Nanobody mutations against a DUF4145 domain protein

A phenylalanine on one of the target's helices offered a flat aromatic ring to the binder, in a site that mixed other hydrophobic side chains with charged ones. The target was a DUF4145 domain-containing protein from Burkholderiales, and the binder was a 115-residue nanobody.

Target sequence: MSAPTEKWENLLTPAVMQGKFISASLYITAYDLLKESIVGRIRSFYMVGFEENGEIVDERYEKIVASRNRSILYASLDWLRENEVIDESDCKAFERIRKTRNLMAHELLAIVTVDRESDHIARFEELFSLLKKSKSGG

Starting nanobody: EVQLVESGGGLVQTGDSLRLSCAASGSLSGISSMAWFRQAPGKQRELVARVFRDGSTYYADFAKVRFTISRDTAKQTVYLQMSSLRPEDTAVYYCAVITLFGNYWGQGTQVTVSS

In silico complex, binder last:
Amino acid sequence: MSAPTEKWENLLTPAVMQGKFISASLYITAYDLLKESIVGRIRSFYMVGFEENGEIVDERYEKIVASRNRSILYASLDWLRENEVIDESDCKAFERIRKTRNLMAHELLAIVTVDRESDHIARFEELFSLLKKSKSGG
Amino acid sequence: EVQLVESGGGLVQTGDSLRLSCAASGSLSGISSMAWFRQAPGKQRELVARVFRDGSTYYADFAKVRFTISRDTAKQTVYLQMSSLRPEDTAVYYCAVITLFGNYWGQGTQVTVSS
Repeated sequence: MSAPTEKWENLLTPAVMQGKFISASLYITAYDLLKESIVGRIRSFYMVGFEENGEIVDERYEKIVASRNRSILYASLDWLRENEVIDESDCKAFERIRKTRNLMAHELLAIVTVDRESDHIARFEELFSLLKKSKSGG
Repeated sequence: EVQLVESGGGLVQTGDSLRLSCAASGSLSGISSMAWFRQAPGKQRELVARVFRDGSTYYADFAKVRFTISRDTAKQTVYLQMSSLRPEDTAVYYCAVITLFGNYWGQGTQVTVSS
């Protein structure tokens, strides 16, 4: 009995696949919340009042912060670094977090599409084929 | 922890000038800004003026002509010079330090403008 065979069977069990899906989804969600927190906190700092249609943000937000980059996130990070709210170590940590998020997104995609080299892929394809026949023929 | 102490309020007559001061104790972050707000009886607290770290300013419409905000960074002190005071300027004036992570408020100083 080889380790590769045991590894594939463990990876494709319902419990392992559910665990990977949950972990990837949680990480991606946490990253999006971090991103919105970074952007939103700076925008709130430039808020100067309210009107009937919402918050009034000082024009300096657009001129000094948002204009730094086509990506509002990187514009925000650049502003935080220039103002010494974050340092170079923080910027490197953010890039590690972003790369990890990208890996989690890839892992989530692999879970949804199922590895084609696995016998479990064939079993899912058989299931879908049977479901399509059942639904079409009744 | 930041503490704010306002001074300079009082009773004045229409047309008078008055200068408010606010000193901050404690350590302020480099991007903190300082501001003055006011609240008249029965009204919502409203921004009067704000000075940013780079020295740039913002004024509410009612304050643009008659009020001037300034900052002494070395003393961590913000000033509000009020000119041509009117009875509608009667309010409690609050000093604030605005940060990325929250705001700090003084206890307020009363300004009363009699007709």

Nothing here was assayed: the structures were predicted, and the model's interface score decided every outcome. Numbering runs sequentially along each chain and follows no antibody scheme.

That phenylalanine, target F45, initially touched binder F52 in CDR2 and I98 and L100 in CDR3, while binder R50 hydrogen bonded to its backbone. To one side, CDR1 reached target W79 and N83. To the other, CDR2 met target R60, and binder L47 and Y58 rested on target V48. Each round mutated the incumbent, meaning the best design so far, and was judged against it.

Round 1. I31->T/R50->S was far inferior by the score. In the starting design, I31 of CDR1 lay against target W79 and N83, and R50 of CDR2 hydrogen bonded to the backbone of target F45 and M47. The model could not place the variant reliably. Threonine offers less hydrophobic surface and serine lacks arginine's reach, so either mutation could have been responsible.

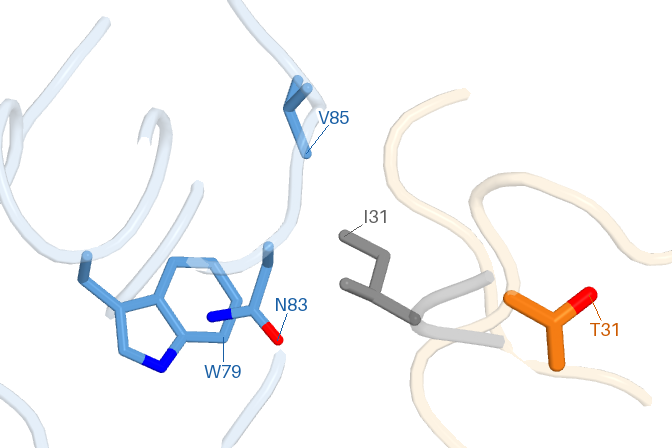
I31->T overlaid on the earlier pose near target W79, N83 and V85, with the old side chain gray, the new one orange and target residues blue. Here and below, any dashes link polar atoms that lie close in one sampled model; some don't hold up in repeat predictions, and the text doesn't count them.

Round 2. T99->G left the design far inferior to the incumbent. This CDR3 threonine only grazed target F45, yet the variant had no dependable binding pose. The contacts did not explain so large a drop. Glycine may have loosened the loop between I98 and L100 more than this particular design could tolerate.

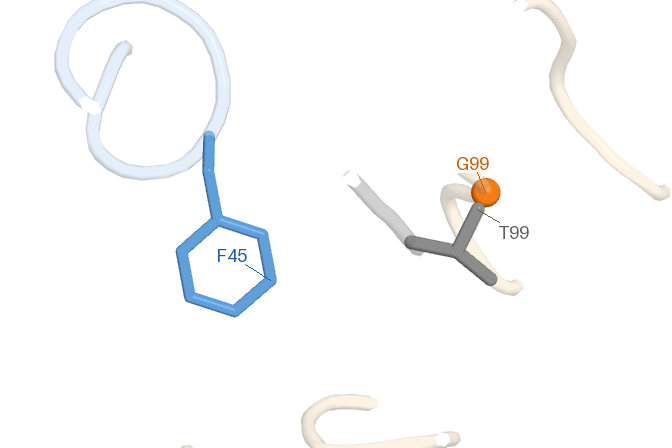
T99->G overlaid on the earlier pose beside target F45.

Round 3. With L100->F, the score marked the variant as greatly inferior. The CDR3 leucine nestled among target R41, I42, F45, W79 and V85, and its backbone hydrogen bonded to R41. With phenylalanine there, no convincing complex emerged. Both residues are hydrophobic, so shape was the likely problem: a larger, rigid ring may not fit where a branched side chain did.

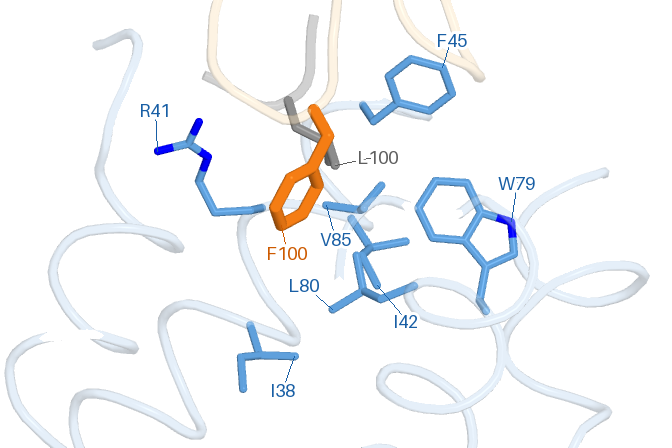
L100->F among target R41, I42, F45, W79 and V85.

Round 4. R50->N/L100->F also proved far inferior, and its placement was uncertain. Asparagine can donate hydrogen bonds, but it was probably too short to reach the target backbone at F45 and M47 as arginine had. Since L100->F had caused a large loss alone, this round said little about position 50, except that asparagine did not rescue the design.

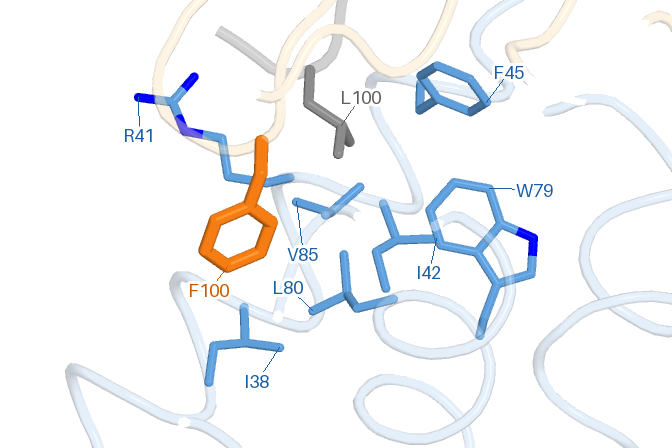
L100->F with target I38, R41, I42, F45 and W79 around it.

Round 5. The CDR3 pair I98->Q/F101->L was inferior by a wide margin. I98 had rested on target F45 and F101 on target R41, and the variant could not be docked with confidence. Setting a polar amide against the F45 ring was a plausible cause, although the two mutations could not be separated here.

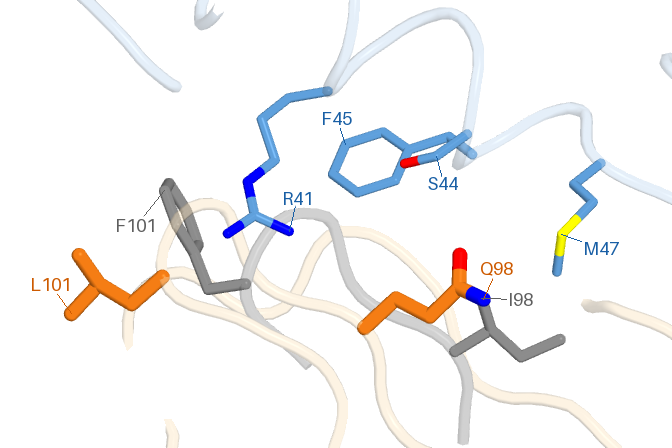
I98->Q/F101->L near target R41, S44, F45 and M47.

Round 6. F52->G came out heavily inferior by the score. The CDR2 ring had touched target F45, Y46 and R60, and without it the model found no trustworthy arrangement. Aromatic rings pack well against other rings and against arginine, so removing this one probably left a gap in the middle of the interface.

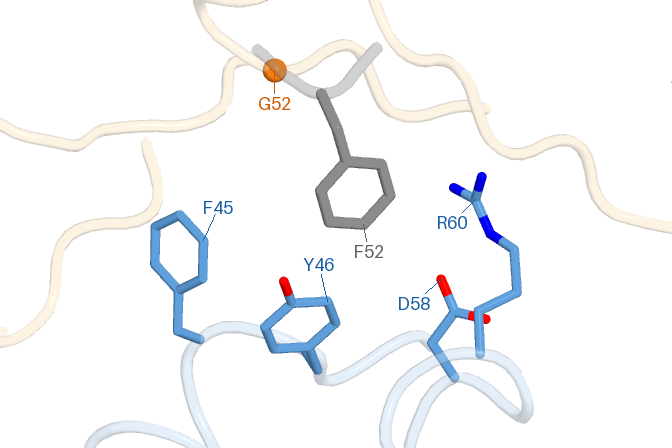
F52->G beside target F45, Y46, D58 and R60.

Round 7. F52->Y was superior by the score and became the incumbent. Tyrosine kept the contacts with target F45, Y46 and R60, and added packing and a hydrogen bond with target D58. Elsewhere, binder I31 gained contact with F45, while the backbone of binder T57 lost its hydrogen bond to R60. The likely benefit was a hydroxyl able to reach an acidic partner while the ring stayed in place.

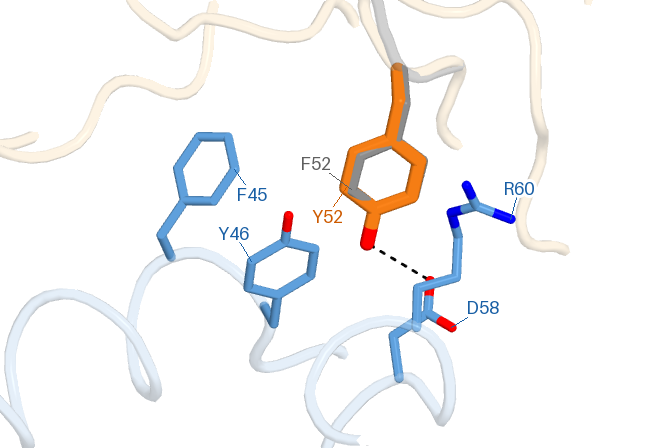
F52->Y with target F45, Y46, D58 and R60.

Round 8. S32->G/Y52->W was far inferior to the new incumbent. S32 in CDR1 had only brushed target F45, whereas Y52 made close ring contacts and the hydrogen bond to target D58. The variant's pose was unreliable. Tryptophan is bulkier and lacks the hydroxyl, which may have mattered, but glycine could also have unsettled CDR1.

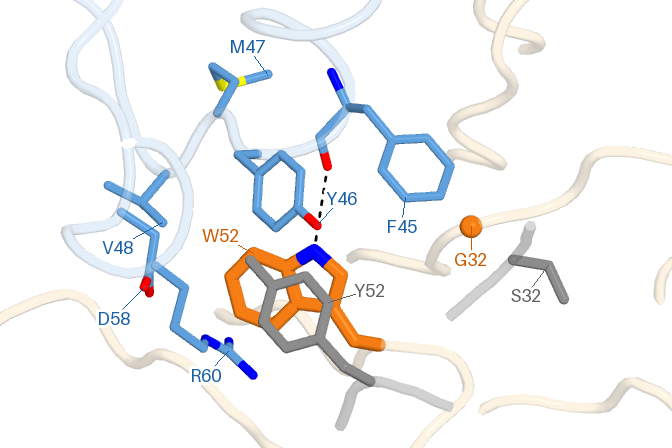
S32->G/Y52->W near target F45, Y46, D58 and R60.

Round 9. For Y52->L/L100->T, the result was a much inferior score. No credible pose remained after both of these well-packed residues were replaced. Leucine at 52 offered neither a ring for target F45 and Y46 nor a hydroxyl for target D58. Threonine at 100 was small and polar for the hollow beside target I42, W79 and V85. Either change might have been enough.

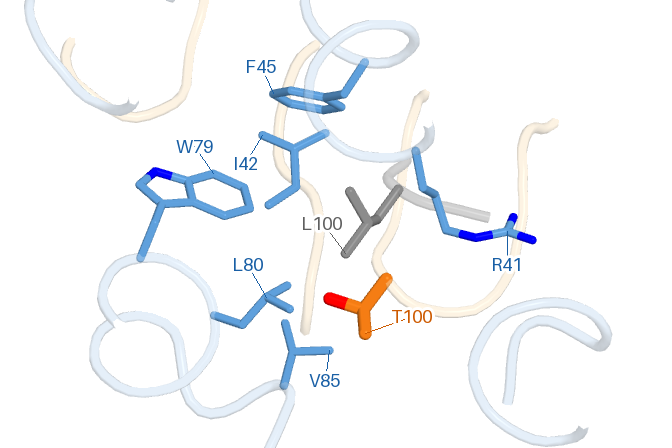
L100->T overlaid on the earlier pose among target R41, I42, F45, W79 and V85.

Round 10. I31->L/R50->F ended up far inferior by the score. In the incumbent, I31 touched target F45, W79 and N83, and R50 still bonded to the target backbone. The model could not settle on a position for the variant. A phenylalanine side chain cannot make those hydrogen bonds, which made position 50 the natural suspect, but leucine's different branching at 31 was not ruled out.

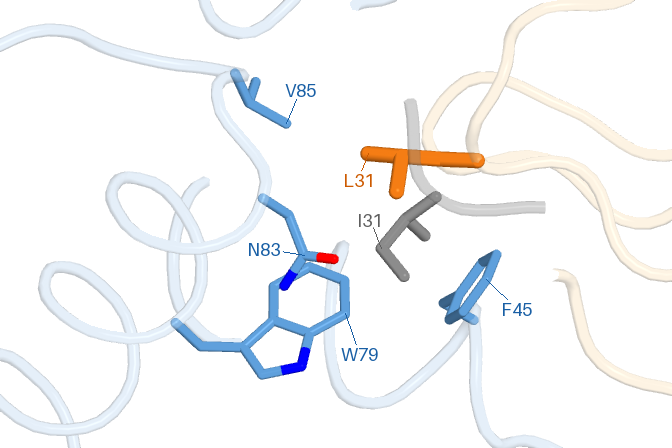
I31->L near target F45, W79, N83 and V85.

Round 11. T99->G, now made alongside Y52, was about level with the incumbent and was not kept. Glycine skimmed target F45 much as threonine had. Binder F101 picked up a contact with target S136, and binder I31 lost its contact with F45. The same mutation had been very costly in round 2, so the tyrosine may have anchored the modelled complex well enough to tolerate a more flexible CDR3.

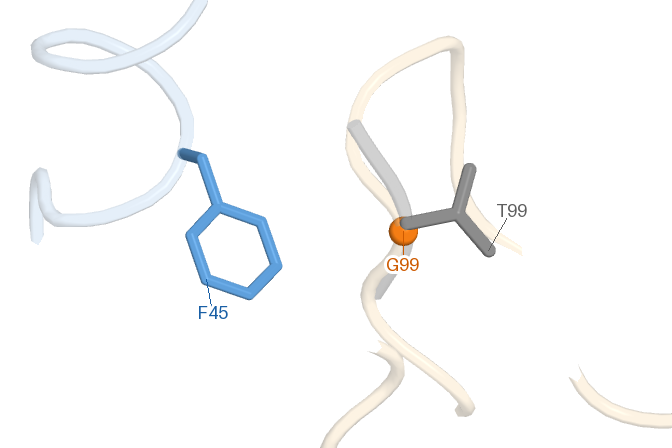
T99->G next to target F45.

Round 12. Y52->S made the design far inferior, with no well-defined pose. Serine retained a hydroxyl, but on a side chain presumably too short to reach target D58 or cover target F45, Y46 and R60. Taken with the glycine result, this suggested that the hydroxyl was useful when a ring carried it into position.

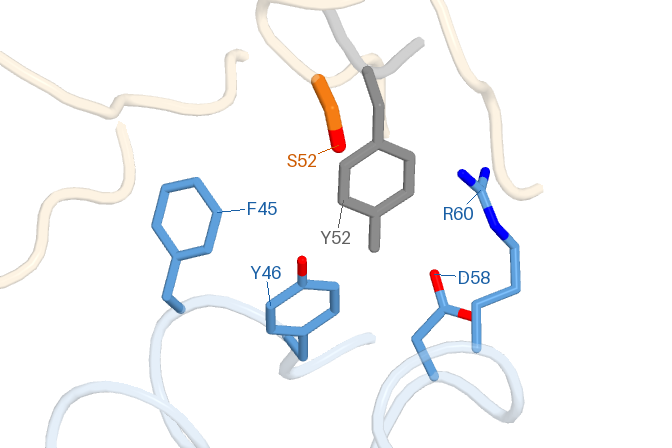
Y52->S beside target F45, Y46, D58 and R60.

Round 13. S33->A/F101->L was greatly inferior by the score. Here the binder shifted on the target. A33 in CDR1 pressed against target F45, which serine had hardly touched. Position 101 left target R41 and V85 for target K133 and a backbone-to-backbone hydrogen bond with target S136, and binder L100 stopped packing against R41. The new contacts apparently did not make up for the displaced CDR3, though which mutation caused the shift was unclear.

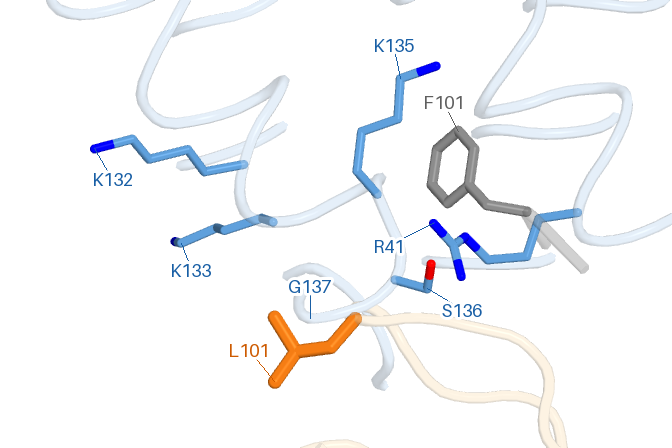
F101->L with target R41, K133, K135, S136 and G137.

Round 14. F101->I left the score essentially unchanged, so the incumbent stayed. Phenylalanine had lain against target R41 and V85, while isoleucine made only glancing contact with R41. The ring therefore seemed dispensable in this design. That cautioned against blaming rounds 5 and 13 simply on its loss, especially as leucine was never tried alone.

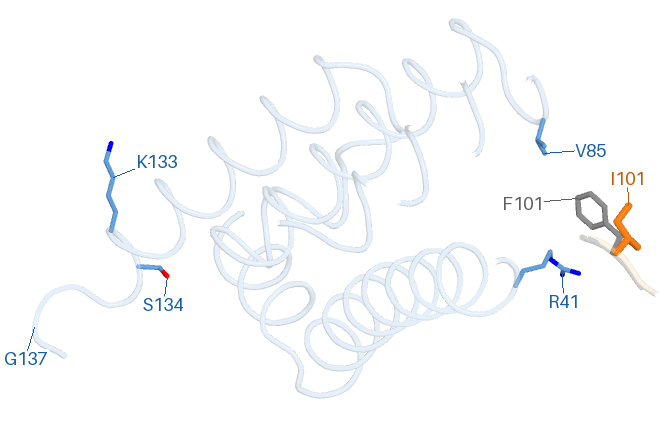
F101->I near target R41, V85, K133, S134 and G137.

Round 15. By the score, I98->A was far inferior. The isoleucine had packed against target F45, and trimming it to a methyl group left the model without a reliable complex. This single mutation suggested that position 98 needed hydrophobic bulk, whether to cover F45 or to support CDR3. The glutamine variant in round 5 was consistent with that reading.

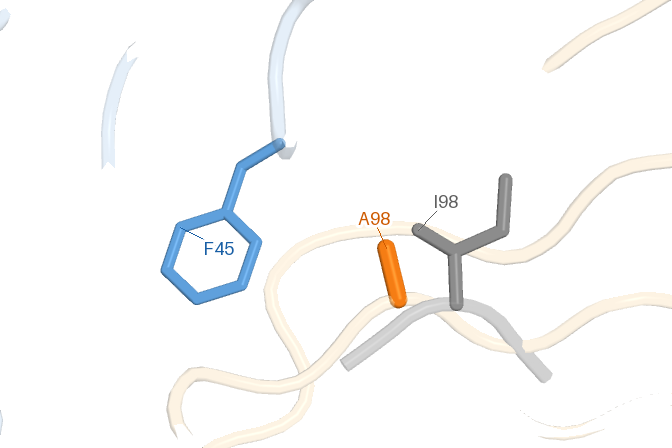
I98->A beside target F45.

Round 16. D54->E was neither clearly superior nor inferior, and was not carried forward. The CDR2 aspartate had formed a salt bridge with target R60. Glutamate kept the charge but only brushed target R60 and I64. The bridge apparently contributed little, as is common for ion pairs that compete with water.

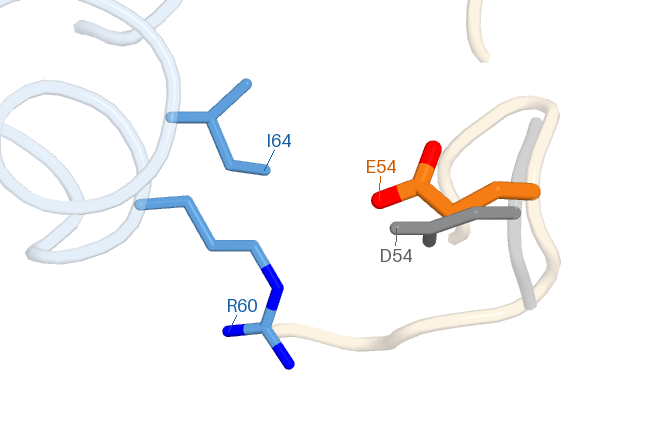
D54->E near target R60 and I64.

Round 17. G30->R/S56->G was superior by the score and replaced the incumbent. G30 in CDR1 had made no lasting contact, whereas arginine lay against target E84 and formed a salt bridge with it. In CDR2, S56 had packed against and hydrogen bonded to target R60, which glycine scarcely touched. The new charge pair was an attractive explanation, but glycine may also have eased the CDR2 turn, and neither mutation was tested alone.

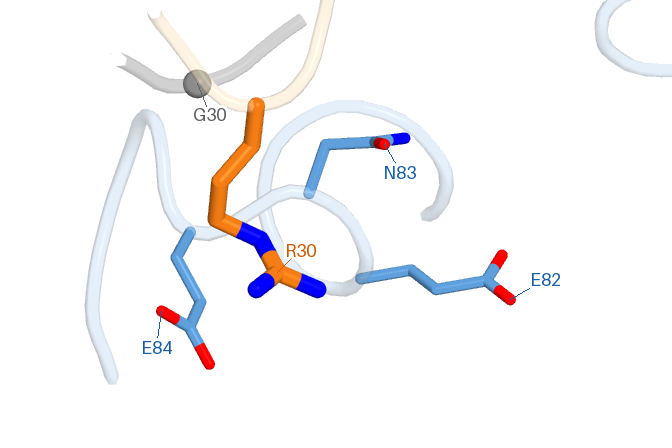
G30->R beside target E82, N83 and E84.

The best design overall carried G30->R/F52->Y/S56->G. It was far superior to the starting nanobody by the score, although its predicted interface was only moderately confident.

Final nanobody: EVQLVESGGGLVQTGDSLRLSCAASGSLSRISSMAWFRQAPGKQRELVARVYRDGGTYYADFAKVRFTISRDTAKQTVYLQMSSLRPEDTAVYYCAVITLFGNYWGQGTQVTVSS

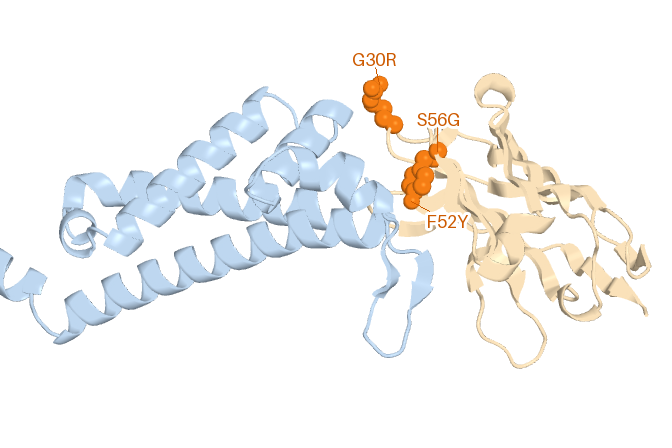
The whole final complex, with the target pale blue, the binder pale orange and the side chains that differ from the start as orange spheres.

For this target, the predictions favored hydrophobic packing around its F45, with polar partners at the edges. Binder position 52 did best with tyrosine, whose ring met target F45, Y46 and R60 and whose hydroxyl reached target D58. Position 98 favored the bulk of isoleucine over alanine. Position 100 favored leucine, which fitted among target R41, I42, F45 and V85.

Around that core, the predictions supported arginine at binder position 30, facing target E84, together with glycine at 56. Binder I31, against target W79, N83 and V85, and binder R50, bonded to the F45 backbone, looked worth keeping, though they were only ever changed in pairs. Binder L47 and Y58 covered target V48 but went untested. With Y52 present, there was room for glycine at 99, isoleucine at 101 or glutamate at 54, each tried singly.

The predictions argued against small side chains at 52 or 98 and against phenylalanine at 100. They also discouraged trading the packing of CDR3 against target R41 for new contacts near the target's C-terminus.